A site that mixes flexible methionines and nonpolar strand residues with charges of both signs poses a chemical problem: a binder meets greasy surface and water-seeking groups side by side. Here that site belongs to the cyanophage baseplate Pam3 plug gp18 domain-containing protein from Salmonella enterica, and the binder is a nanobody. All structures and binding effects below are computed, not measured.

Target sequence: MMKIHEIPLTPDNQHFSIQLAGRNLILKLIFRDEAGWIMDISDEHSTIISGVPLIPGTDLLSQYPDINLGGKFQVVSDDDSREYPSQSNLGINSHLYFIED

Starting nanobody: ELQLVESGGGLVQAGGSLTVSCAASGDTLRIINMGWSRQAPGKERELVAEINMFGDIKYADTVKGRFTISRDNAKNTLYLQMNSLKPEDTAMYYCAADRSPNGVTTLHWGQGTQVTVSG

Folding the sequences together gives this model.
Amino acid sequence: MMKIHEIPLTPDNQHFSIQLAGRNLILKLIFRDEAGWIMDISDEHSTIISGVPLIPGTDLLSQYPDINLGGKFQVVSDDDSREYPSQSNLGINSHLYFIED
Amino acid sequence: ELQLVESGGGLVQAGGSLTVSCAASGDTLRIINMGWSRQAPGKERELVAEINMFGDIKYADTVKGRFTISRDNAKNTLYLQMNSLKPEDTAMYYCAADRSPNGVTTLHWGQGTQVTVSG
Repeated sequence: MMKIHEIPLTPDNQHFSIQLAGRNLILKLIFRDEAGWIMDISDEHSTIISGVPLIPGTDLLSQYPDINLGGKFQVVSDDDSREYPSQSNLGINSHLYFIED
Repeated sequence: ELQLVESGGGLVQAGGSLTVSCAASGDTLRIINMGWSRQAPGKERELVAEINMFGDIKYADTVKGRFTISRDNAKNTLYLQMNSLKPEDTAMYYCAADRSPNGVTTLHWGQGTQVTVSG
């Protein structure tokens, strides 16, 4: 079966290290009133990308084909697959997944 | 809780086509991946095709170009269209699903449907 990882999040601004597809990444999640949840991705050396909004329905990095993390990030809500994560439901009813290639 | 029921198996001549179906019922929330595996007598069970909740599809090399997996989300039904069937495709075909309602993934299997391809 395909490897699909749920990234454990809470409805808090946060940053943490996680190993995905054999790489050590640093994920930073910040809620911004007008934009919703925003993710920055870095490794121990540099920023890979910043300002990625958590938009349901598609690969979050589909517009950046030069970035290859060995998989893709996608968001889904338990209630409605098109519902954006709210300030209070991230990691509760809204889930971030990493799907390995 | 989650129930998977396969149907559509049968006897078909080599070169023919057959579609097998898997109806998912009961506790169907957070099915993240579904697929088809097959087991011939005396052989290990092998993955044939899989499709995840995001629409990504993978096939075993032995069936690429001949088999097509698809899913009807409105009916919670998984399909496997099998074309250009060969005697070596003879097996019991099992539907499988990964369900992850709270971050813990559990694997569920159906009872299987027999596909027999005669020369």

Numbering runs sequentially along each chain, not by an antibody scheme. At the start, the nanobody's first binding loop, CDR1, sets R30 against target D78 and H95, and I32 against target I4. In CDR2, E50 meets target M1 and M2, while F54 lies on target Q74, Y97 and I99. Each step edits the parent sequence, meaning the best nanobody so far, and is judged against it.

Q: What does D56E do in CDR2?

A: It is disfavored by the calculation. D56 rests against target M2 and forms a salt bridge with target K72, whereas the variant has no reliable pose. The charge is unchanged, so the extra length may be awkward in this particular parent sequence.

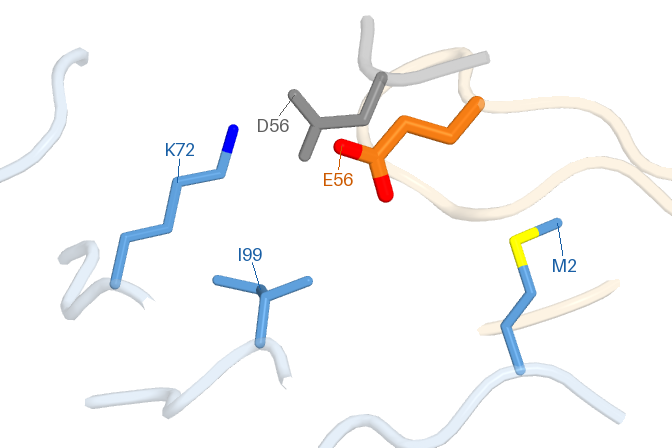
D56E beside target M2, K72 and I99, with the old side chain gray, the new one orange and target residues blue. In every panel, a dashed line is a polar contact in that particular model; the description keeps to bonds found in a majority of the models.

Q: How does N33Q+K58E+D98P+T106P, spanning all three loops, fare?

A: The calculation disfavors it. N33 and D98 originally touch target M1, K58 touches target M2, and T106 has no lasting contact. The variant cannot be placed confidently. Two prolines could distort CDR3, but their effect cannot be separated from the other edits.

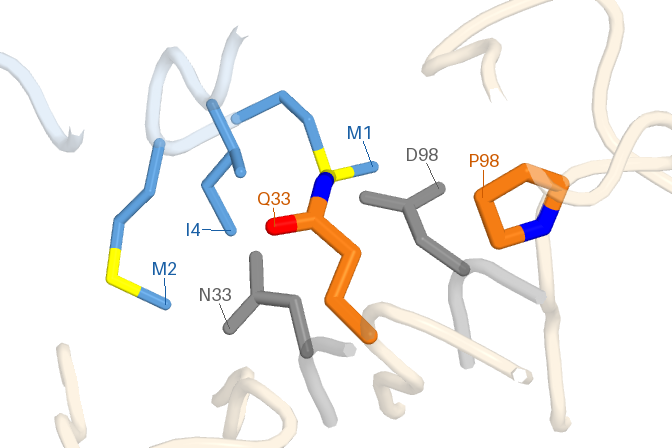
N33Q+D98P with target M1, M2 and I4.

Q: What about D98S alone, in CDR3?

A: This edit is disfavored. D98 lies against target M1, and serine is shorter and uncharged. With no dependable pose for the variant, it is unclear which difference matters.

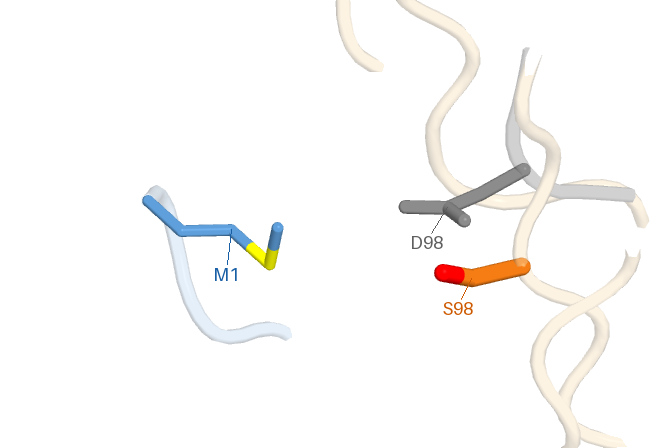
D98S near target M1.

Q: What follows from N52Y in CDR2?

A: It is strongly disfavored by the calculation. N52 fits against target M2 and I4, and the tyrosine variant has no trustworthy pose. A large ring probably lacks room where the small amide sits.

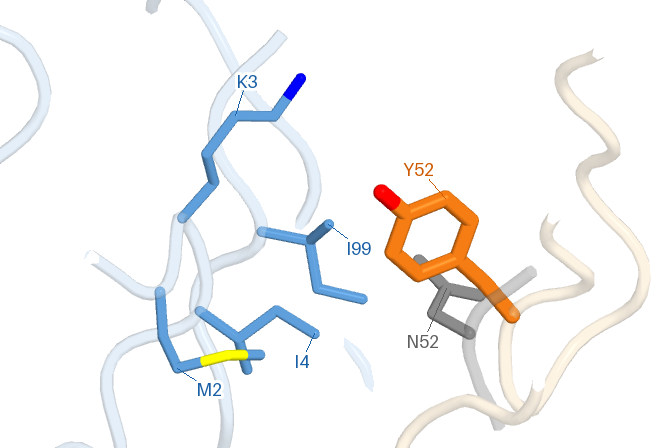
N52Y among target M2, K3, I4 and I99.

Q: How does N33Q+M53L+D98L+T105P, again across all three loops, compare?

A: The calculation strongly disfavors it. The edits replace side chains touching target M1 (N33 and D98) and target V76 (M53), and put proline at a CDR3 position without steady contact. The resulting pose is uncertain, and no single edit can be blamed.

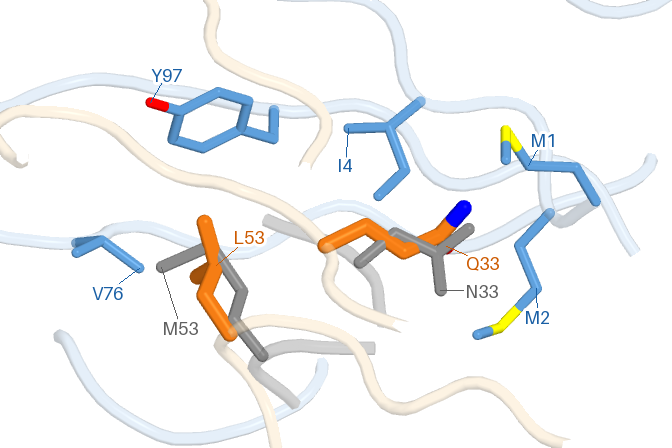
N33Q+M53L with target M1, M2, I4, V76 and Y97.

Q: And N33L+M53L+D56E+D98L?

A: It is neither favored nor disfavored, so the starting nanobody remains the parent sequence. L33 reaches target M2 and I4 as well as M1, L53 adds target Y97 to V76, and S100 gains a hydrogen bond to target E6. E56 keeps the bridge to target K72 but leaves M2, position 98 loses target M1, and N52 loses target I4. These gains and losses may cancel.

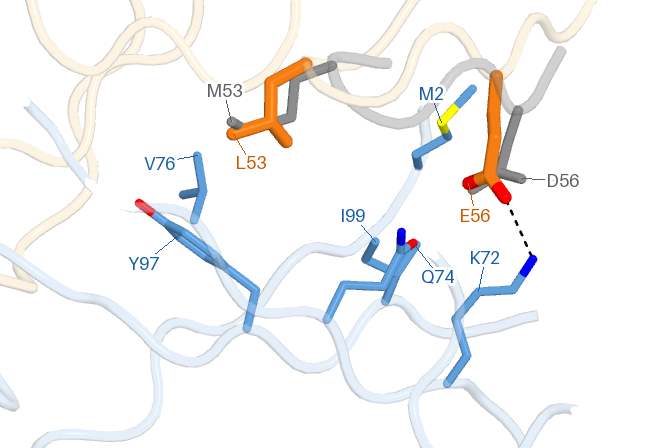
M53L+D56E with target M2, K72, V76 and Y97.

Q: What does N33L, in CDR1, do by itself?

A: It is favored by the calculation and joins the parent sequence. N33 touches only target M1, while leucine covers both M1 and M2. A nonpolar side chain plausibly suits these methionines better than an amide, which is costly to remove from water.

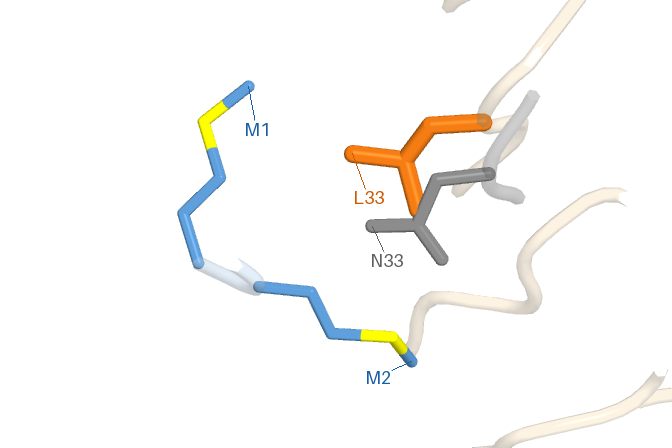
N33L beside target M1 and M2.

Q: How does P101V in CDR3 fare?

A: The calculation favors it, and it is carried forward. Proline and valine both merely graze target E6, so local contacts do not explain the gain. Elsewhere, R30 acquires a hydrogen bond to the backbone of target I92. Removing proline's constraint may let the nanobody settle differently.

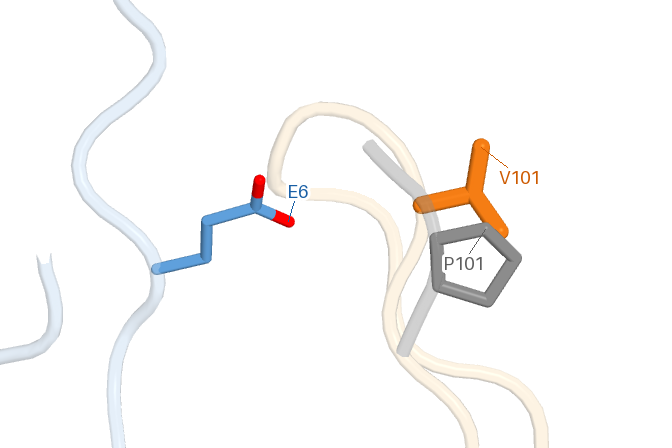
P101V near target E6.

Q: What happens with N102R, next along the loop?

A: The prediction is essentially unchanged, and the edit is not kept. Both residues hydrogen-bond to target E6 through their backbone, which may explain why the side chain matters little here.

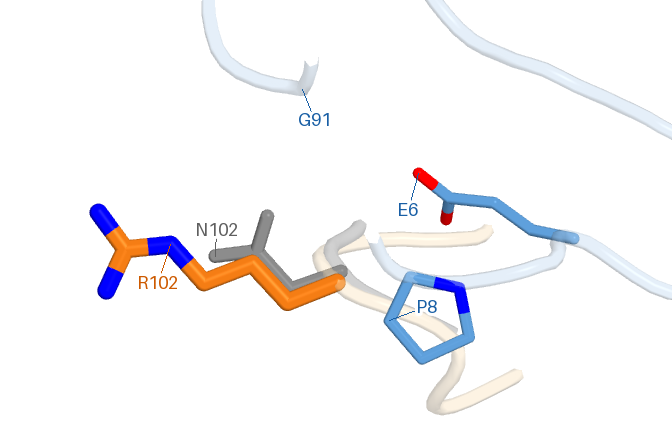
N102R with target E6, P8 and G91.

Q: What is the effect of S100E, also in CDR3?

A: It is strongly disfavored. Serine hydrogen-bonds to target E6, whereas glutamate brings a negative charge close to that acid, and the backbone bond from N102 to target E6 disappears. Repulsion is the likely cause.

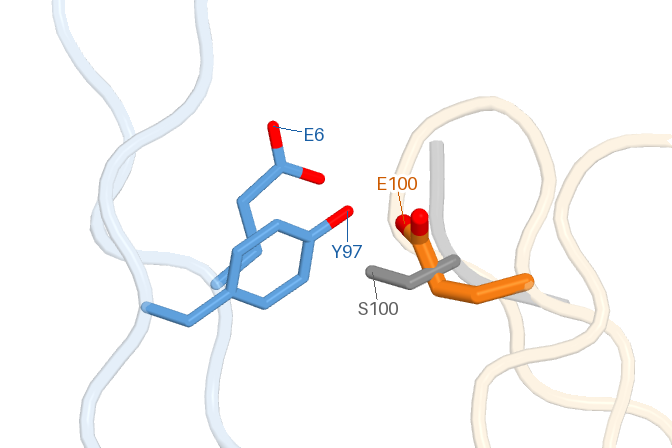
S100E with target E6 and Y97.

Q: What does D56E do now that the parent sequence carries N33L+P101V?

A: It comes out about even and is not adopted. In this parent sequence D56 only brushes target M2 and K72, and E56 forms a salt bridge with that lysine. The same edit is disfavored in the first step, so its effect appears to depend on the surrounding sequence.

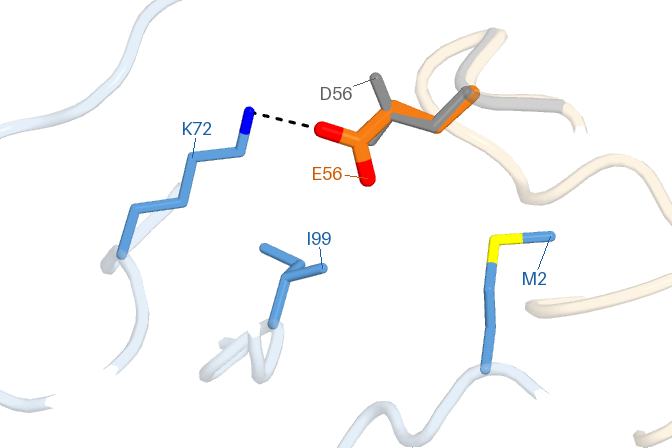
D56E near target M2, K72 and I99.

Q: How does M53L alone, in CDR2, compare?

A: The calculation has no clear preference, so the parent sequence stands. Methionine contacts target V76 and Y97, and leucine keeps only Y97. Meanwhile L33 regains target M1, a contact that comes and goes between models. Either nonpolar side chain seems adequate.

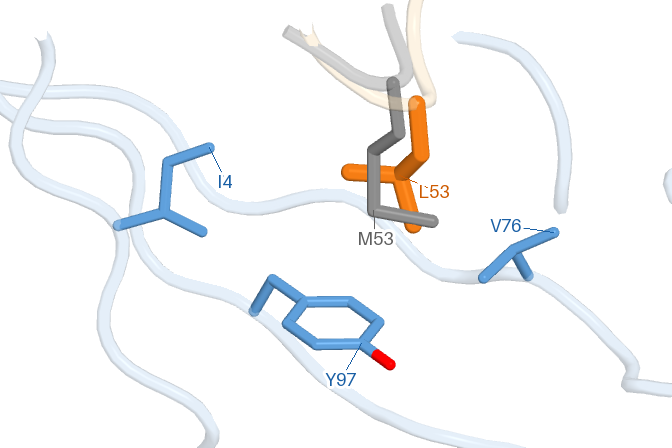
M53L with target I4, V76 and Y97.

Q: What comes of R30K+E50D+S100R+N102H, spread over the three loops?

A: It is strongly disfavored by the calculation. K30 keeps the salt bridge to target D78 but loses arginine's contacts with target I92 and H95. D50 preserves the contacts of E50. R100 forms a salt bridge with target E6, yet positions 102 and 103 lose their backbone bonds to it. I32 also leaves target I4 and Y97, although L33 and D56 gain some packing. The lost hydrogen bonds may outweigh the gains, but no edit is isolated.

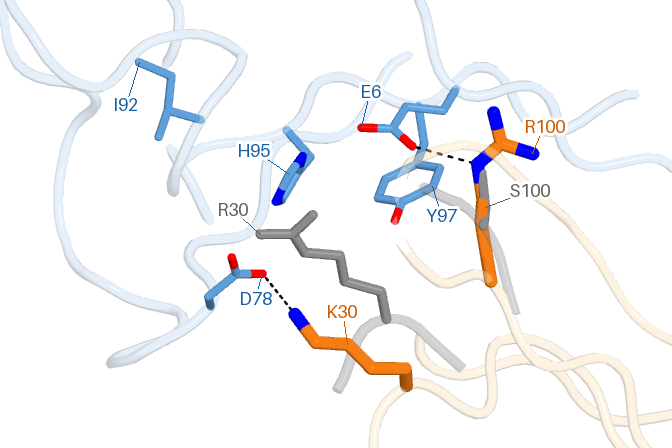
R30K+S100R with target E6, D78, I92, H95 and Y97.

Q: How does M53L+D56E+D98L+N102R, in CDR2 and CDR3, fare?

A: It is favored by the calculation, and all four edits enter the parent sequence. L53 keeps target Y97 but not V76, E56 bridges to target K72, R102 retains the backbone bond to target E6, and L33 picks up target M1. Position 98 has no steady contact before or after. Three of these edits are individually neutral on the same parent sequence, and D98L is untested alone, so the gain could come from that edit or from the combination.

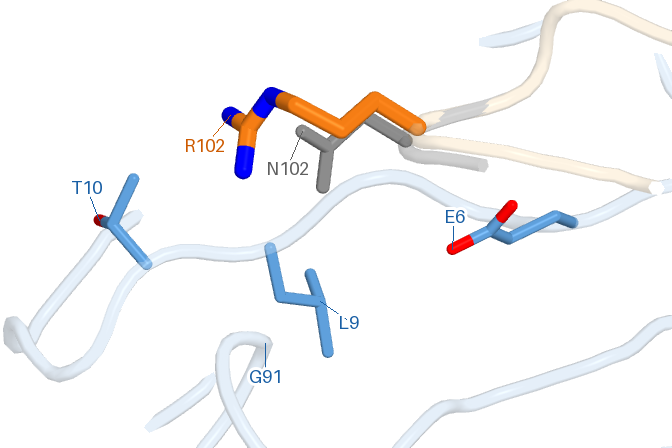
N102R with target E6, L9, T10 and G91.

Q: What results from R30Q+L33W+K58L+S100G, which touches each of the three loops?

A: The calculation strongly disfavors it. In the parent sequence, R30 bridges to target D78, lies against target H95 and hydrogen-bonds to the backbone of target I92. L33 covers target M1 and M2, K58 lightly brushes the same pair, and S100 hydrogen-bonds to target E6. The variant has no reliable placement. Losing the charge at 30, crowding position 33 or removing the hydroxyl at 100 could each contribute, but their shares are unknown.

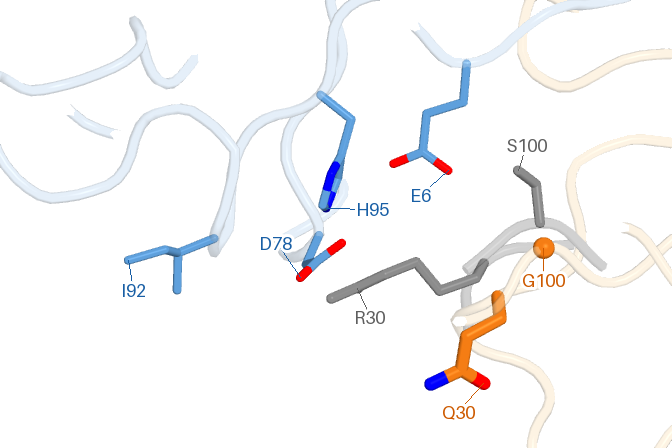
R30Q+S100G laid onto the parent sequence's pose, with target E6, D78, I92 and H95.

Q: What does I51F do in CDR2?

A: This edit is disfavored by the calculation. Both side chains only skim target M2, and L53 even gains contact with target V76, so the interface offers no explanation. The larger ring may disturb the nanobody's own packing.

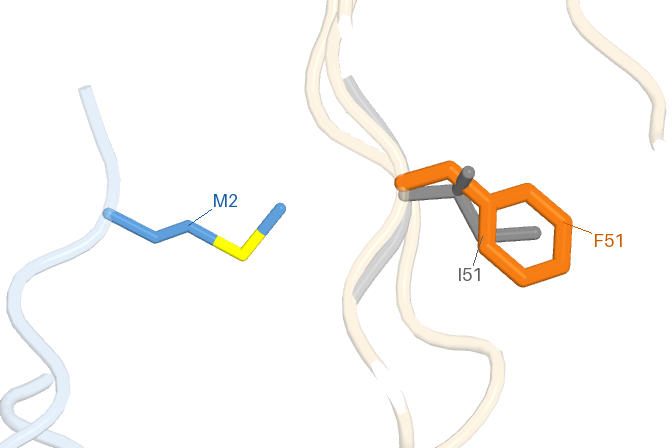
I51F near target M2.

Q: How does L53A, in the same loop, compare?

A: It is strongly disfavored. Leucine rests against target Y97, while alanine makes no lasting contact with the target. Since methionine and leucine fare about equally here, the position seems to need a nonpolar side chain long enough to reach that ring.

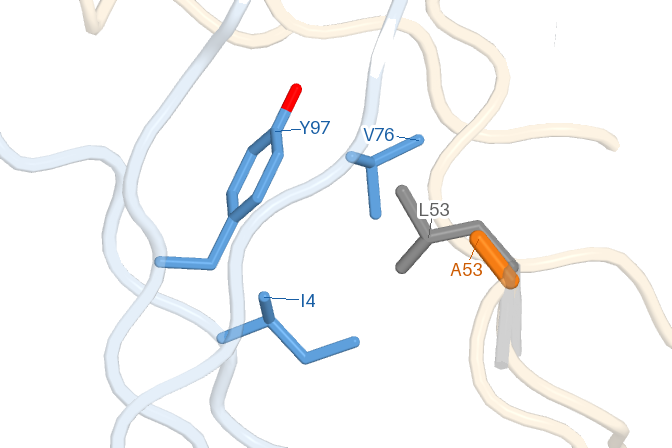
L53A with target I4, V76 and Y97.

The best design overall carries N33L+M53L+D56E+D98L+P101V+N102R. The calculation strongly favors it over the starting nanobody and predicts its interface with confidence.

Final nanobody: ELQLVESGGGLVQAGGSLTVSCAASGDTLRIILMGWSRQAPGKERELVAEINLFGEIKYADTVKGRFTISRDNAKNTLYLQMNSLKPEDTAMYYCAALRSVRGVTTLHWGQGTQVTVSG

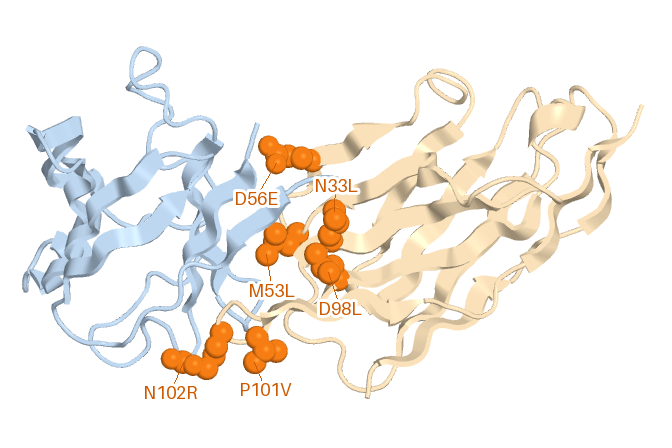
The whole final complex, with the target pale blue, the nanobody pale orange and the side chains that differ from the start as orange spheres.

Against this target, the predictions favor nonpolar cover for the first two methionines and the neighboring strand surface. That means leucine at nanobody position 33 on target M1 and M2, and leucine or methionine at 53 on target Y97. In the final model, I32 adds packing on target I4 and Y97, F54 spans target Q74, V76, Y97 and I99, and framework L47 touches target M1, though no step tests these three. E50 holds the backbone of target M2, and the compact N52 fits against target M2 and I4.

Around that patch, the predictions favor matched polar partners. Arginine at 30 meets target D78, I92 and H95, although its replacements appear only alongside other edits. An acid at 56 faces target K72, with the preferred length depending on context. Serine at 100 joins the backbone of positions 102 and 103 in holding target E6, and valine is favored over proline at 101.

The predictions argue against a negative charge at 100, aromatic rings at 51 or 52, and a side chain as short as alanine at 53. Serine at 98 is disfavored in the starting nanobody, and new prolines in CDR3 deserve caution, though the evidence against them comes only from combined edits.